Mutating a minibinder against a TraR/DksA zinc finger protein

The target is a TraR/DksA C4-type zinc finger protein from Acidimicrobiia.

Target sequence: MAPLTDTERSGLRDQLLDERVRMERQLASLERNFAELVESADLQPPDDEHDPDATTAYDRAQITSLATATRAQLVNVDRALAAIEDGLYGACERCGRSIGVARLQALPAATRCVTCAATG

Starting binder sequence: SRRRRRRILVVLVRLDDDDTAEDVKEKIEEAIERLRKRKRVRVLSYNYIWLDDDTLLVIAEVEEDEDD

Predicted structure:
């Protein structure tokens, strides 16, 4: 198992920090879009049956699902950052072998090597 | 606003086990181009999230023309 060099580890840490910022910005954007949808849905004339379009309800559900996925990825990024601090980053969770720097550069929060990911 | 509506559009991207960082970047760019082709849309911003080791979700904030 070849360990990450100090330069490689530092670069991957920077990638994960950038990813965290990106996820935080994505959550803020989703929250803003959700608030806009809620505001647009509140007008109903007293005499008319408002037909809140199914598109608006679908959009709210979609935003909620995307926010959930974004929070899950944020957790993965934070776990990877913690692993860097603990000296555990880069080892496959399934087999213990190195994930490899090239794979980590493409997928910084990866937890499995190519072999274990392919058998999964 | 007149005939324009802001929406979120999503593209699921499957990755190969040996995709490099550049391959991933190219696939994200292709996903954005597909969004532009599917509808008369203007992409205002986009982002992506990893769902797992081989699945990427590209999320775009767009403006759509509402001709109908």
């Amino acid at each position: 198992m070849a360990p990450l060099t100090d330069t490689e580890r530092s670069g991957l840490r920077d990638q994960l920090l950038d990813e965290r910022v990106r996820m935080e910005r994505q959550l803020a954007s989703l929250e803003r879009n959700f608030a806009e949808l809620v505001e647009s849905a509140d007008l109903q004339p007293p005499d008319d049956e408002h037909d809140p379009d199914a598109t608006t309800a679908y959009d709210r559900a979609q935003i909620t699902s995307l926010a959930t996925a974004t929070r899950a990825q944020l957790v993965n990024v934070d776990r990877a950052l913690a692993a860097i601090e603990d000296g555990l980053y880069g080892a496959c969770e399934r087999c213990g072998r190195s994930i490899g720097v090239a794979r980590l550069q493409a997928l910084p929060a990866a937890t499995r090597c190519v072999t274990c990911a392919a058998t999964g | 606003s007149r005939r324009r509506r802001r929406r979120i559009l999503v593209v699921l991207v499957r990755l190969d086990d040996d995709d490099t960082a550049e391959d991933v970047k190219e696939k994200i760019e292709e996903a954005i181009e597909r969004l532009r082709k599917r509808k008369r849309v203007r992409v205002l911003s986009y982002n992506y999230i990893w769902l797992d080791d081989d699945t990427l979700l590209v999320i775009a904030e767009v403006e759509e023309d509402e001709d109908d």

All structures and binding effects described here are computed predictions, and none has been measured.

1. With lysine in place of Arg7 and histidine in place of Leu57, the binder ranks worse than the starting design. Arg7, on its first strand, forms a salt bridge with the target's Asp59, which lysine fails to keep despite its charge. His57 gives up a faint contact with the target's Leu66, and the binder's Asp53 loses its salt bridge to Arg103 across the interface.

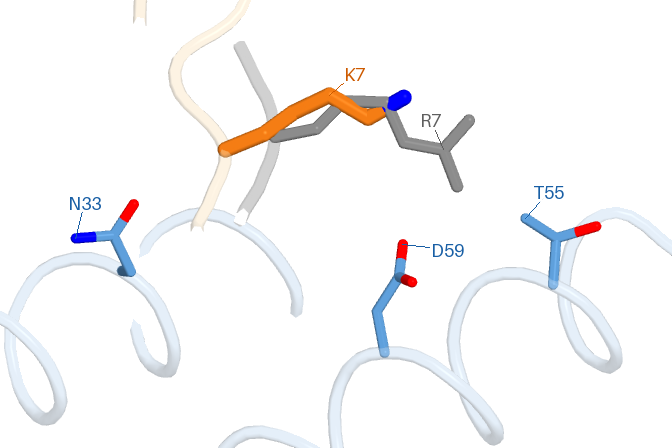
Lysine replacing Arg7 near the target's Asn33, Thr55 and Asp59, with the old side chain gray, the new one orange and target residues blue. In every panel, a dashed line is a polar contact in that particular model; the text counts only contacts that most of the models share.

2. Leucine in place of Ile8, phenylalanine in place of Tyr48 and glutamate in place of Asp53 rank far lower. Leu8 still meets the target's Asn33 but lets go of Ile63. Phe48 preserves tyrosine's contacts with the target's Arg22, while Glu53 keeps the Arg103 salt bridge and also reaches Ala110 and Thr111. These modest shifts hardly explain so large a drop.

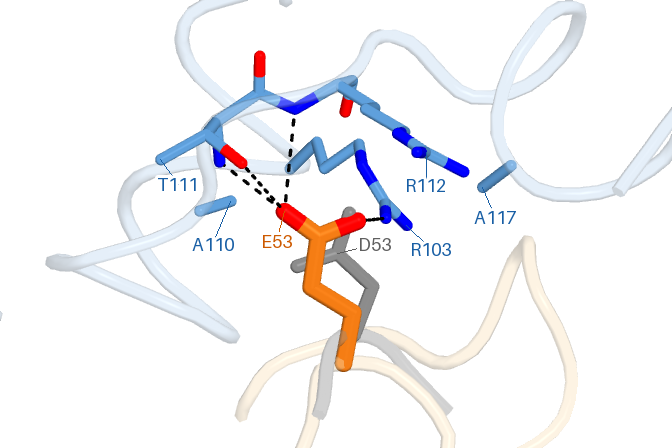
Glutamate replacing Asp53, near the target's Arg103, Ala110 and Thr111.

3. Aspartate in place of Asn47, with tryptophan in place of Tyr48, ranks far worse, and the binder can no longer be placed reliably. The original pair, on the second strand, holds the target's Arg22, and Asn47 also hydrogen-bonds to Gln26. Aspartate lacks asparagine's hydrogen-bond donor and tryptophan is bulkier than tyrosine, so either could be responsible.

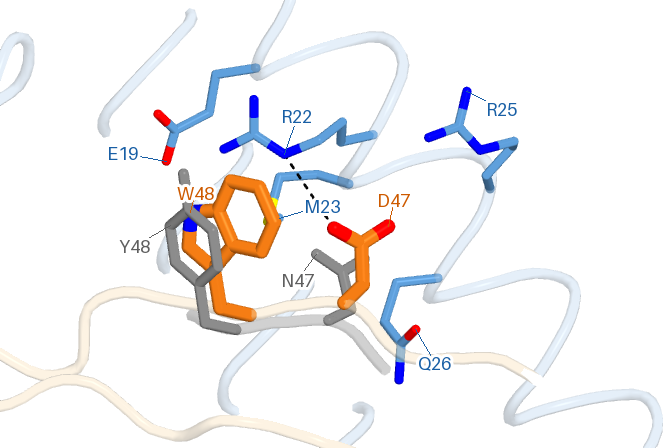
Aspartate and tryptophan replacing Asn47 and Tyr48, by the target's Arg22 and Gln26.

4. Threonine in place of Arg5, leucine in place of Asp17 and glutamate in place of Tyr48 leave the ranking about level, so the starting design stays. Position 5 has no lasting contact either way. In a binder loop, Leu17 gains a backbone hydrogen bond to the target's Arg103 and rests against Ala117 and Ala118. Glu48 trades tyrosine's backbone hydrogen bond and packing for a salt bridge with Arg22, while contacts with the target's Gln26 and Gln73 weaken. Gains and losses may cancel.

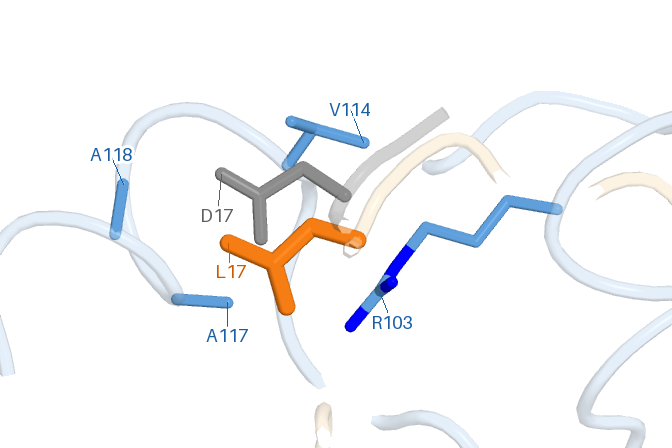
Leucine replacing Asp17, near the target's Arg103, Ala117 and Ala118.

5. The binder ranks far lower with threonine in place of Ile8, glutamate in place of Asp53 and arginine in place of Glu61. Its position on the target becomes uncertain, leaving no new contacts to read. Threonine is a more polar partner than isoleucine for the target's Ile63, and Arg61 reverses a charge near Ser29 and Asn33, but neither effect is isolated.

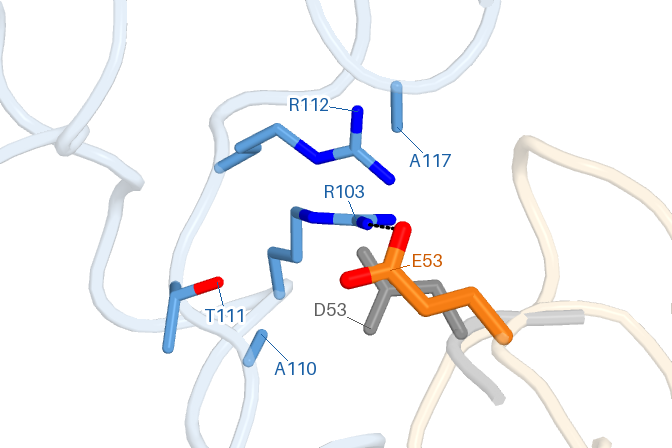
Glutamate replacing Asp53, with the target's Arg103 and Arg112 nearby.

6. Proline in place of Asp17 ranks better and is carried forward. Aspartate only grazes the target here, whereas proline lies against Val114 and Ala118 and accepts a backbone hydrogen bond from Arg103. The binder's Asp53 also gains contact with the target's Ala110. A compact nonpolar ring probably suits this patch better than a carboxylate, and it may stiffen the loop.

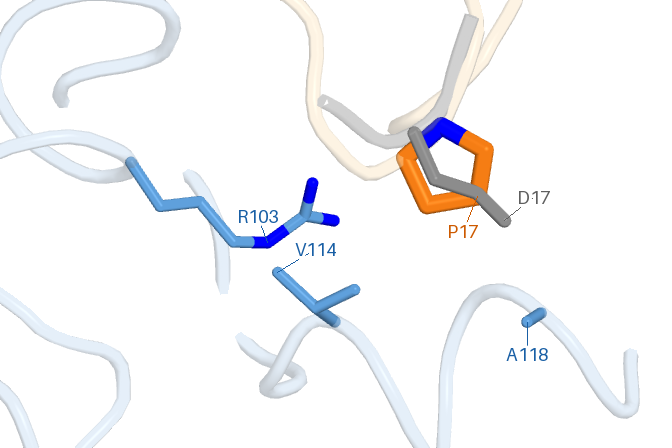
Proline replacing Asp17, beside the target's Arg103, Val114 and Ala118.

7. Leucine in place of Ile49 ranks about the same as the best design so far and is not kept. Both isomers nestle against the target's Met23, Ala69 and Thr70, a helical surface that seems indifferent to where the side chain branches.

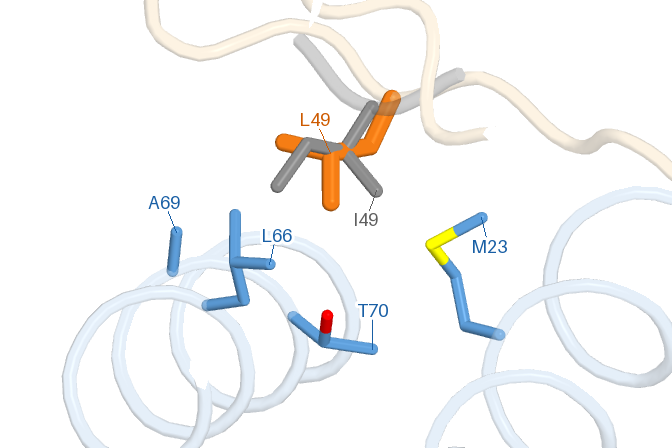
Leucine replacing Ile49, among the target's Met23, Ala69 and Thr70.

8. Phenylalanine in place of Arg5 and tyrosine in place of Ile49 rank far worse, with no dependable docking. Arg5 only brushes the target's Thr55, so suspicion falls on Tyr49, whose ring may be too large for the space by Met23 and Ala69.

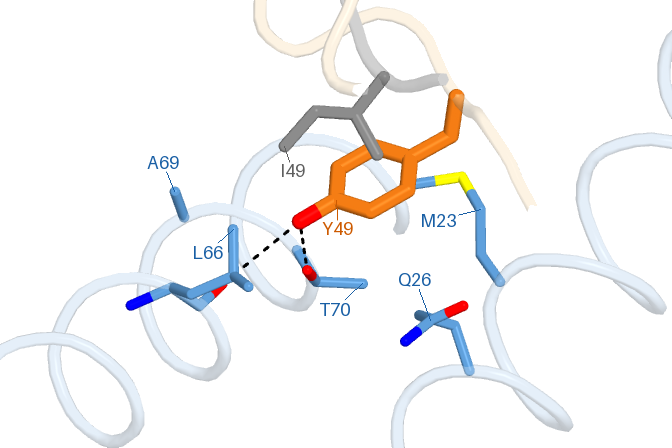
Tyrosine replacing Ile49, near the target's Met23, Ala69 and Thr70.

9. With glutamine in place of Asp19 and threonine in place of Tyr48, the design ranks much lower. Position 19 stays at the fringe, by the target's Ala106. Thr48 loses both the packing and the backbone hydrogen bond with Arg22, with no salt bridge to compensate, and the binder's Ile8 and Asn47 also shed contacts. Releasing Arg22 plausibly loosens the wider interface.

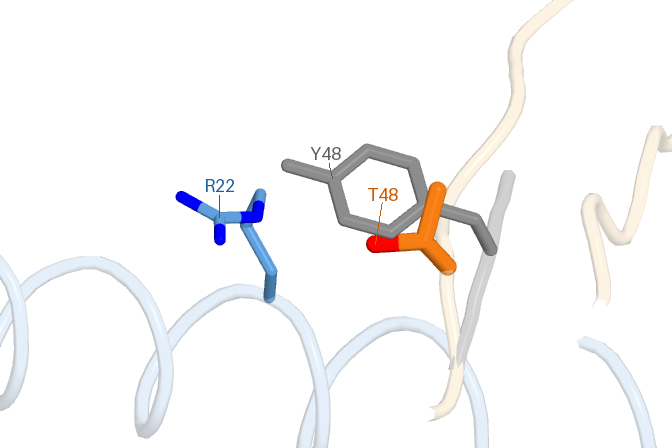
Threonine replacing Tyr48, beside the target's Arg22.

10. Glutamine in place of Arg7, valine in place of Ala21 and lysine in place of Glu61 rank far worse. Position 7 now has no stable partner with either residue. Val21, in the binder's helix, adds the target's Gln105 to alanine's contact with Ala106, and Lys61 hydrogen-bonds to Asn33. The binder's Ile8 loses its backbone hydrogen bond to the target's Gln62, but the contacts do not account well for the size of the fall.

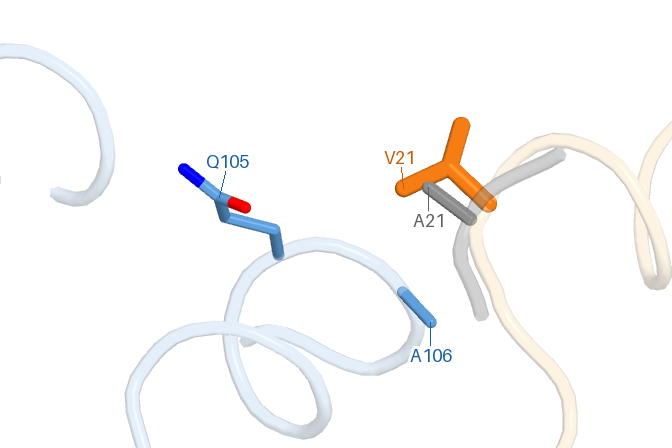
Valine replacing Ala21, next to the target's Gln105 and Ala106.

11. Methionine in place of Ile8, together with tryptophan in place of Pro17, ranks lower. Trp17 retains proline's contacts with the target's Arg103, Val114 and Ala118. Met8 gives up the backbone hydrogen bond and packing with Gln62 and merely skims the surrounding helix. A flexible side chain at 8, or a less rigid loop at 17, could be the cost.

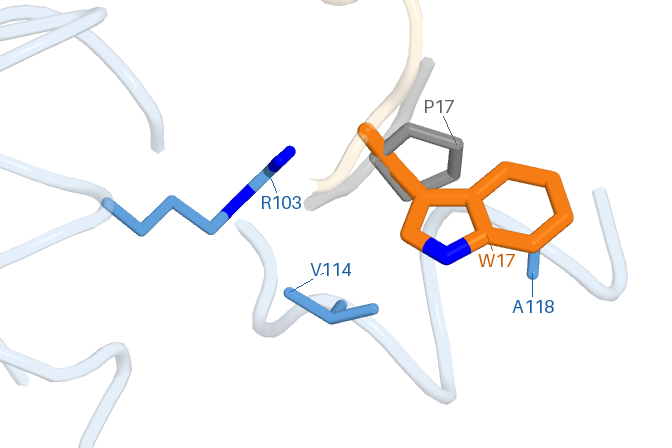
Tryptophan replacing Pro17, by the target's Arg103, Val114 and Ala118.

12. Valine in place of Leu56 ranks worse. Neither residue makes lasting contact with the target, so the interface offers no explanation. The shorter side chain on the third strand may support the binder's own fold less well.

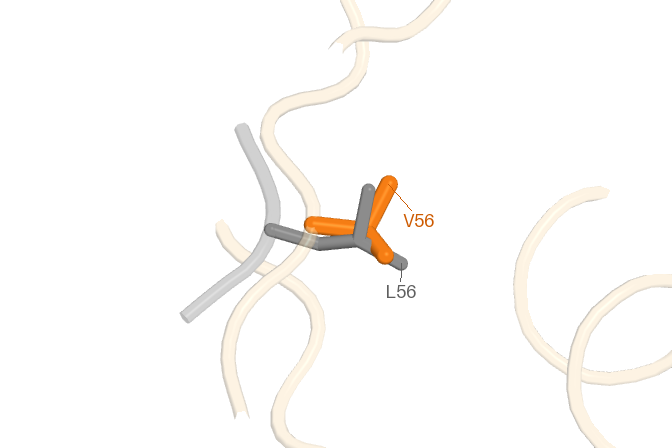
Valine replacing Leu56, with no target residue close enough to show.

13. The design ranks far lower with phenylalanine in place of Tyr48 and asparagine in place of Ile49, and no trustworthy complex emerges. Phenylalanine kept its hold on the target's Arg22 in step 2, although that design also fell sharply. Asparagine is a likely contributor, since it offers a polar amide to the nonpolar Met23 and Ala69.

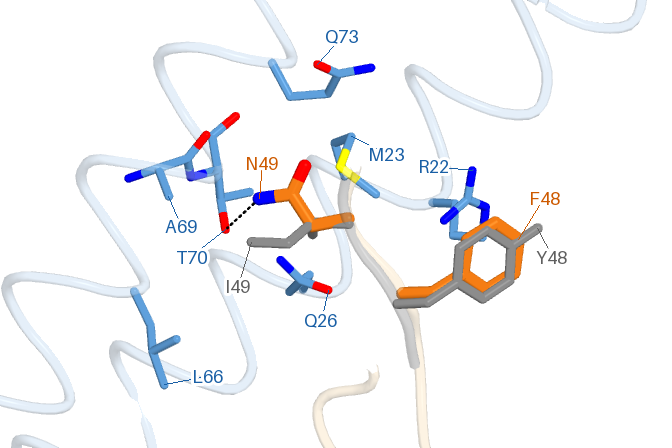
Phenylalanine and asparagine replacing Tyr48 and Ile49, near the target's Arg22, Met23 and Ala69.

14. Proline in place of Val10, leucine in place of Ile49 and glutamine in place of Trp50 rank higher, and all three are kept. Position 10 shifts from the target's Leu66 to Gln62. Leu49 keeps isoleucine's partners and takes over Gln73 from tryptophan, while Gln50 still meets Leu107, now joined by the binder's Leu15. The binder's Ile8 and Asn47 lose some contacts. Leu49 alone was neutral in step 7, so the gain probably involves the other mutations or their combination.

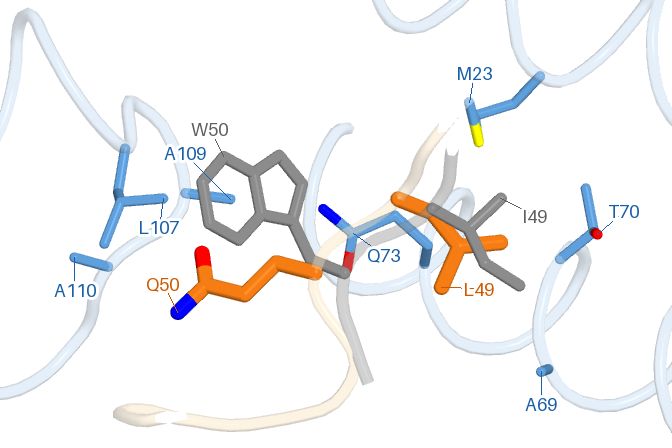
Leucine and glutamine replacing Ile49 and Trp50, near the target's Met23, Gln73 and Leu107.

15. Serine in place of Pro10 and tyrosine in place of Asp53 rank worse than the best design so far. Serine has only a tenuous touch on the target's Gln62. Asp53 by now forms salt bridges with both Arg103 and Arg112 of the target. Tyrosine keeps the packing and makes a backbone hydrogen bond to Arg103, but has no charge to offer either arginine.

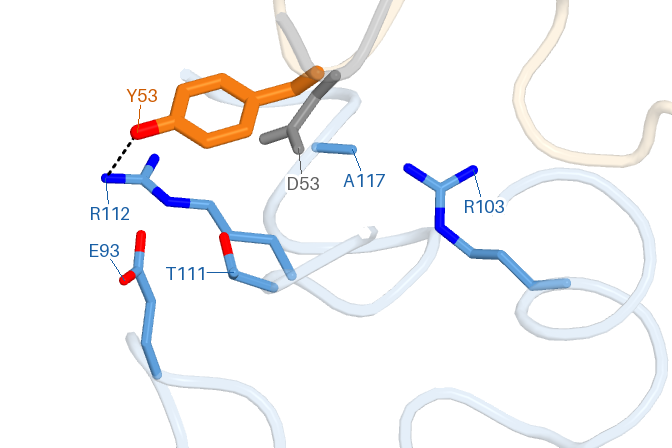
Tyrosine replacing Asp53, near the target's Arg103, Arg112 and Ala117.

16. With tyrosine in place of Gln50 and histidine in place of Asp53, the binder ranks lower. Tyr50 meets the target's Leu107 just as glutamine does. His53 hydrogen-bonds to Arg103 and Arg112, but both salt bridges are gone, suggesting again that the negative charge matters.

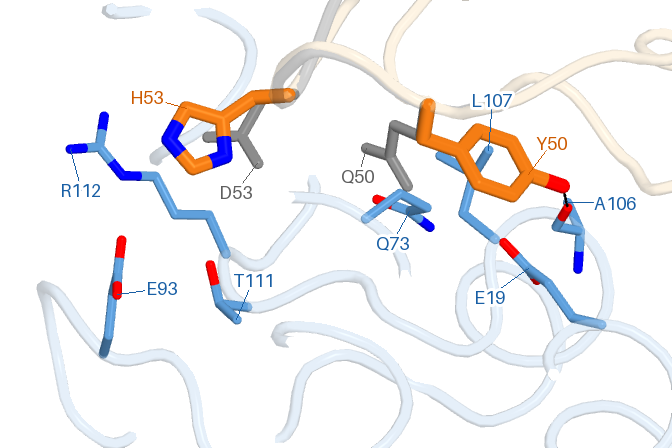
Tyrosine and histidine replacing Gln50 and Asp53, near the target's Leu107 and Arg112.

17. Valine in place of Ile8 and isoleucine in place of Leu15 rank better, and both are kept. Val8 adds the target's Leu30 to the existing Asn33 contact, Ile15 stays against Leu107, and the binder's Pro10 now reaches the target's Leu66. The smaller valine may let the first strand settle closer, though the two mutations cannot be separated.

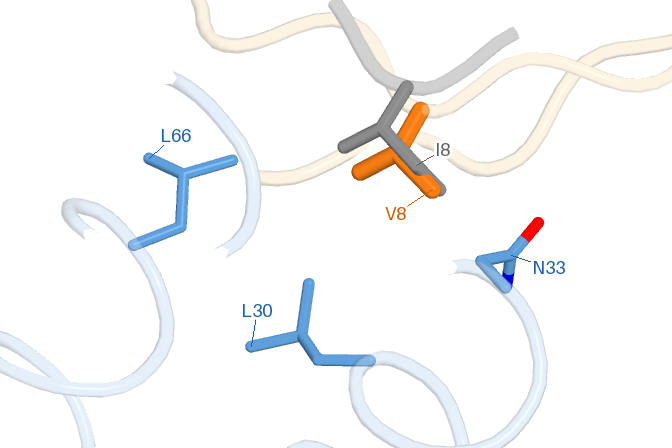
Valine replacing Ile8, near the target's Leu30, Asn33 and Leu66.

The design from step 17 is the best overall and ranks far higher than the start, with a confidently predicted interface. It carries Val8, Pro10, Ile15, Pro17, Leu49 and Gln50.

Final binder sequence: SRRRRRRVLPVLVRIDPDDTAEDVKEKIEEAIERLRKRKRVRVLSYNYLQLDDDTLLVIAEVEEDEDD

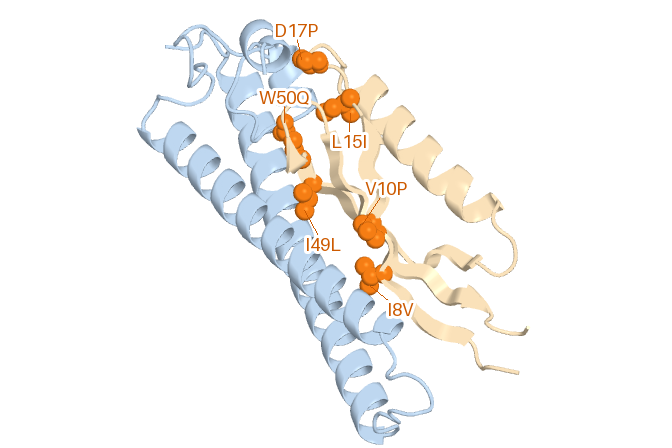
The whole final complex, with the target pale blue, the binder pale orange and the side chains that differ from the start as orange spheres.

The predictions favor a binder whose strands lay modest nonpolar side chains across the target's helices: valine at 8 against Leu30 and Asn33, proline at 10 with Leu57 and Ile59 around the target's Leu66, and leucine or isoleucine at 49 against Met23, Ala69 and Thr70. The binder's Asn47 and Tyr48 hold the target's Arg22, while its Arg5 and Glu61 add polar links to the target's Asp59 and Ser29.

Further along the target, they favor Ile15 and Gln50 against its Leu107, alanine at 21 against Ala106, and aspartate at 53 between Arg103 and Arg112. Proline at 17, against the target's Val114, Ala117 and Ala118, is the only gain traced to a single mutation.

They argue against shortening the binder's Leu56. More tentatively, because these mutations came with others, they also disfavor tyrosine or asparagine at 49, threonine or tryptophan at 48, and either lengthening the side chain or removing the charge at 53.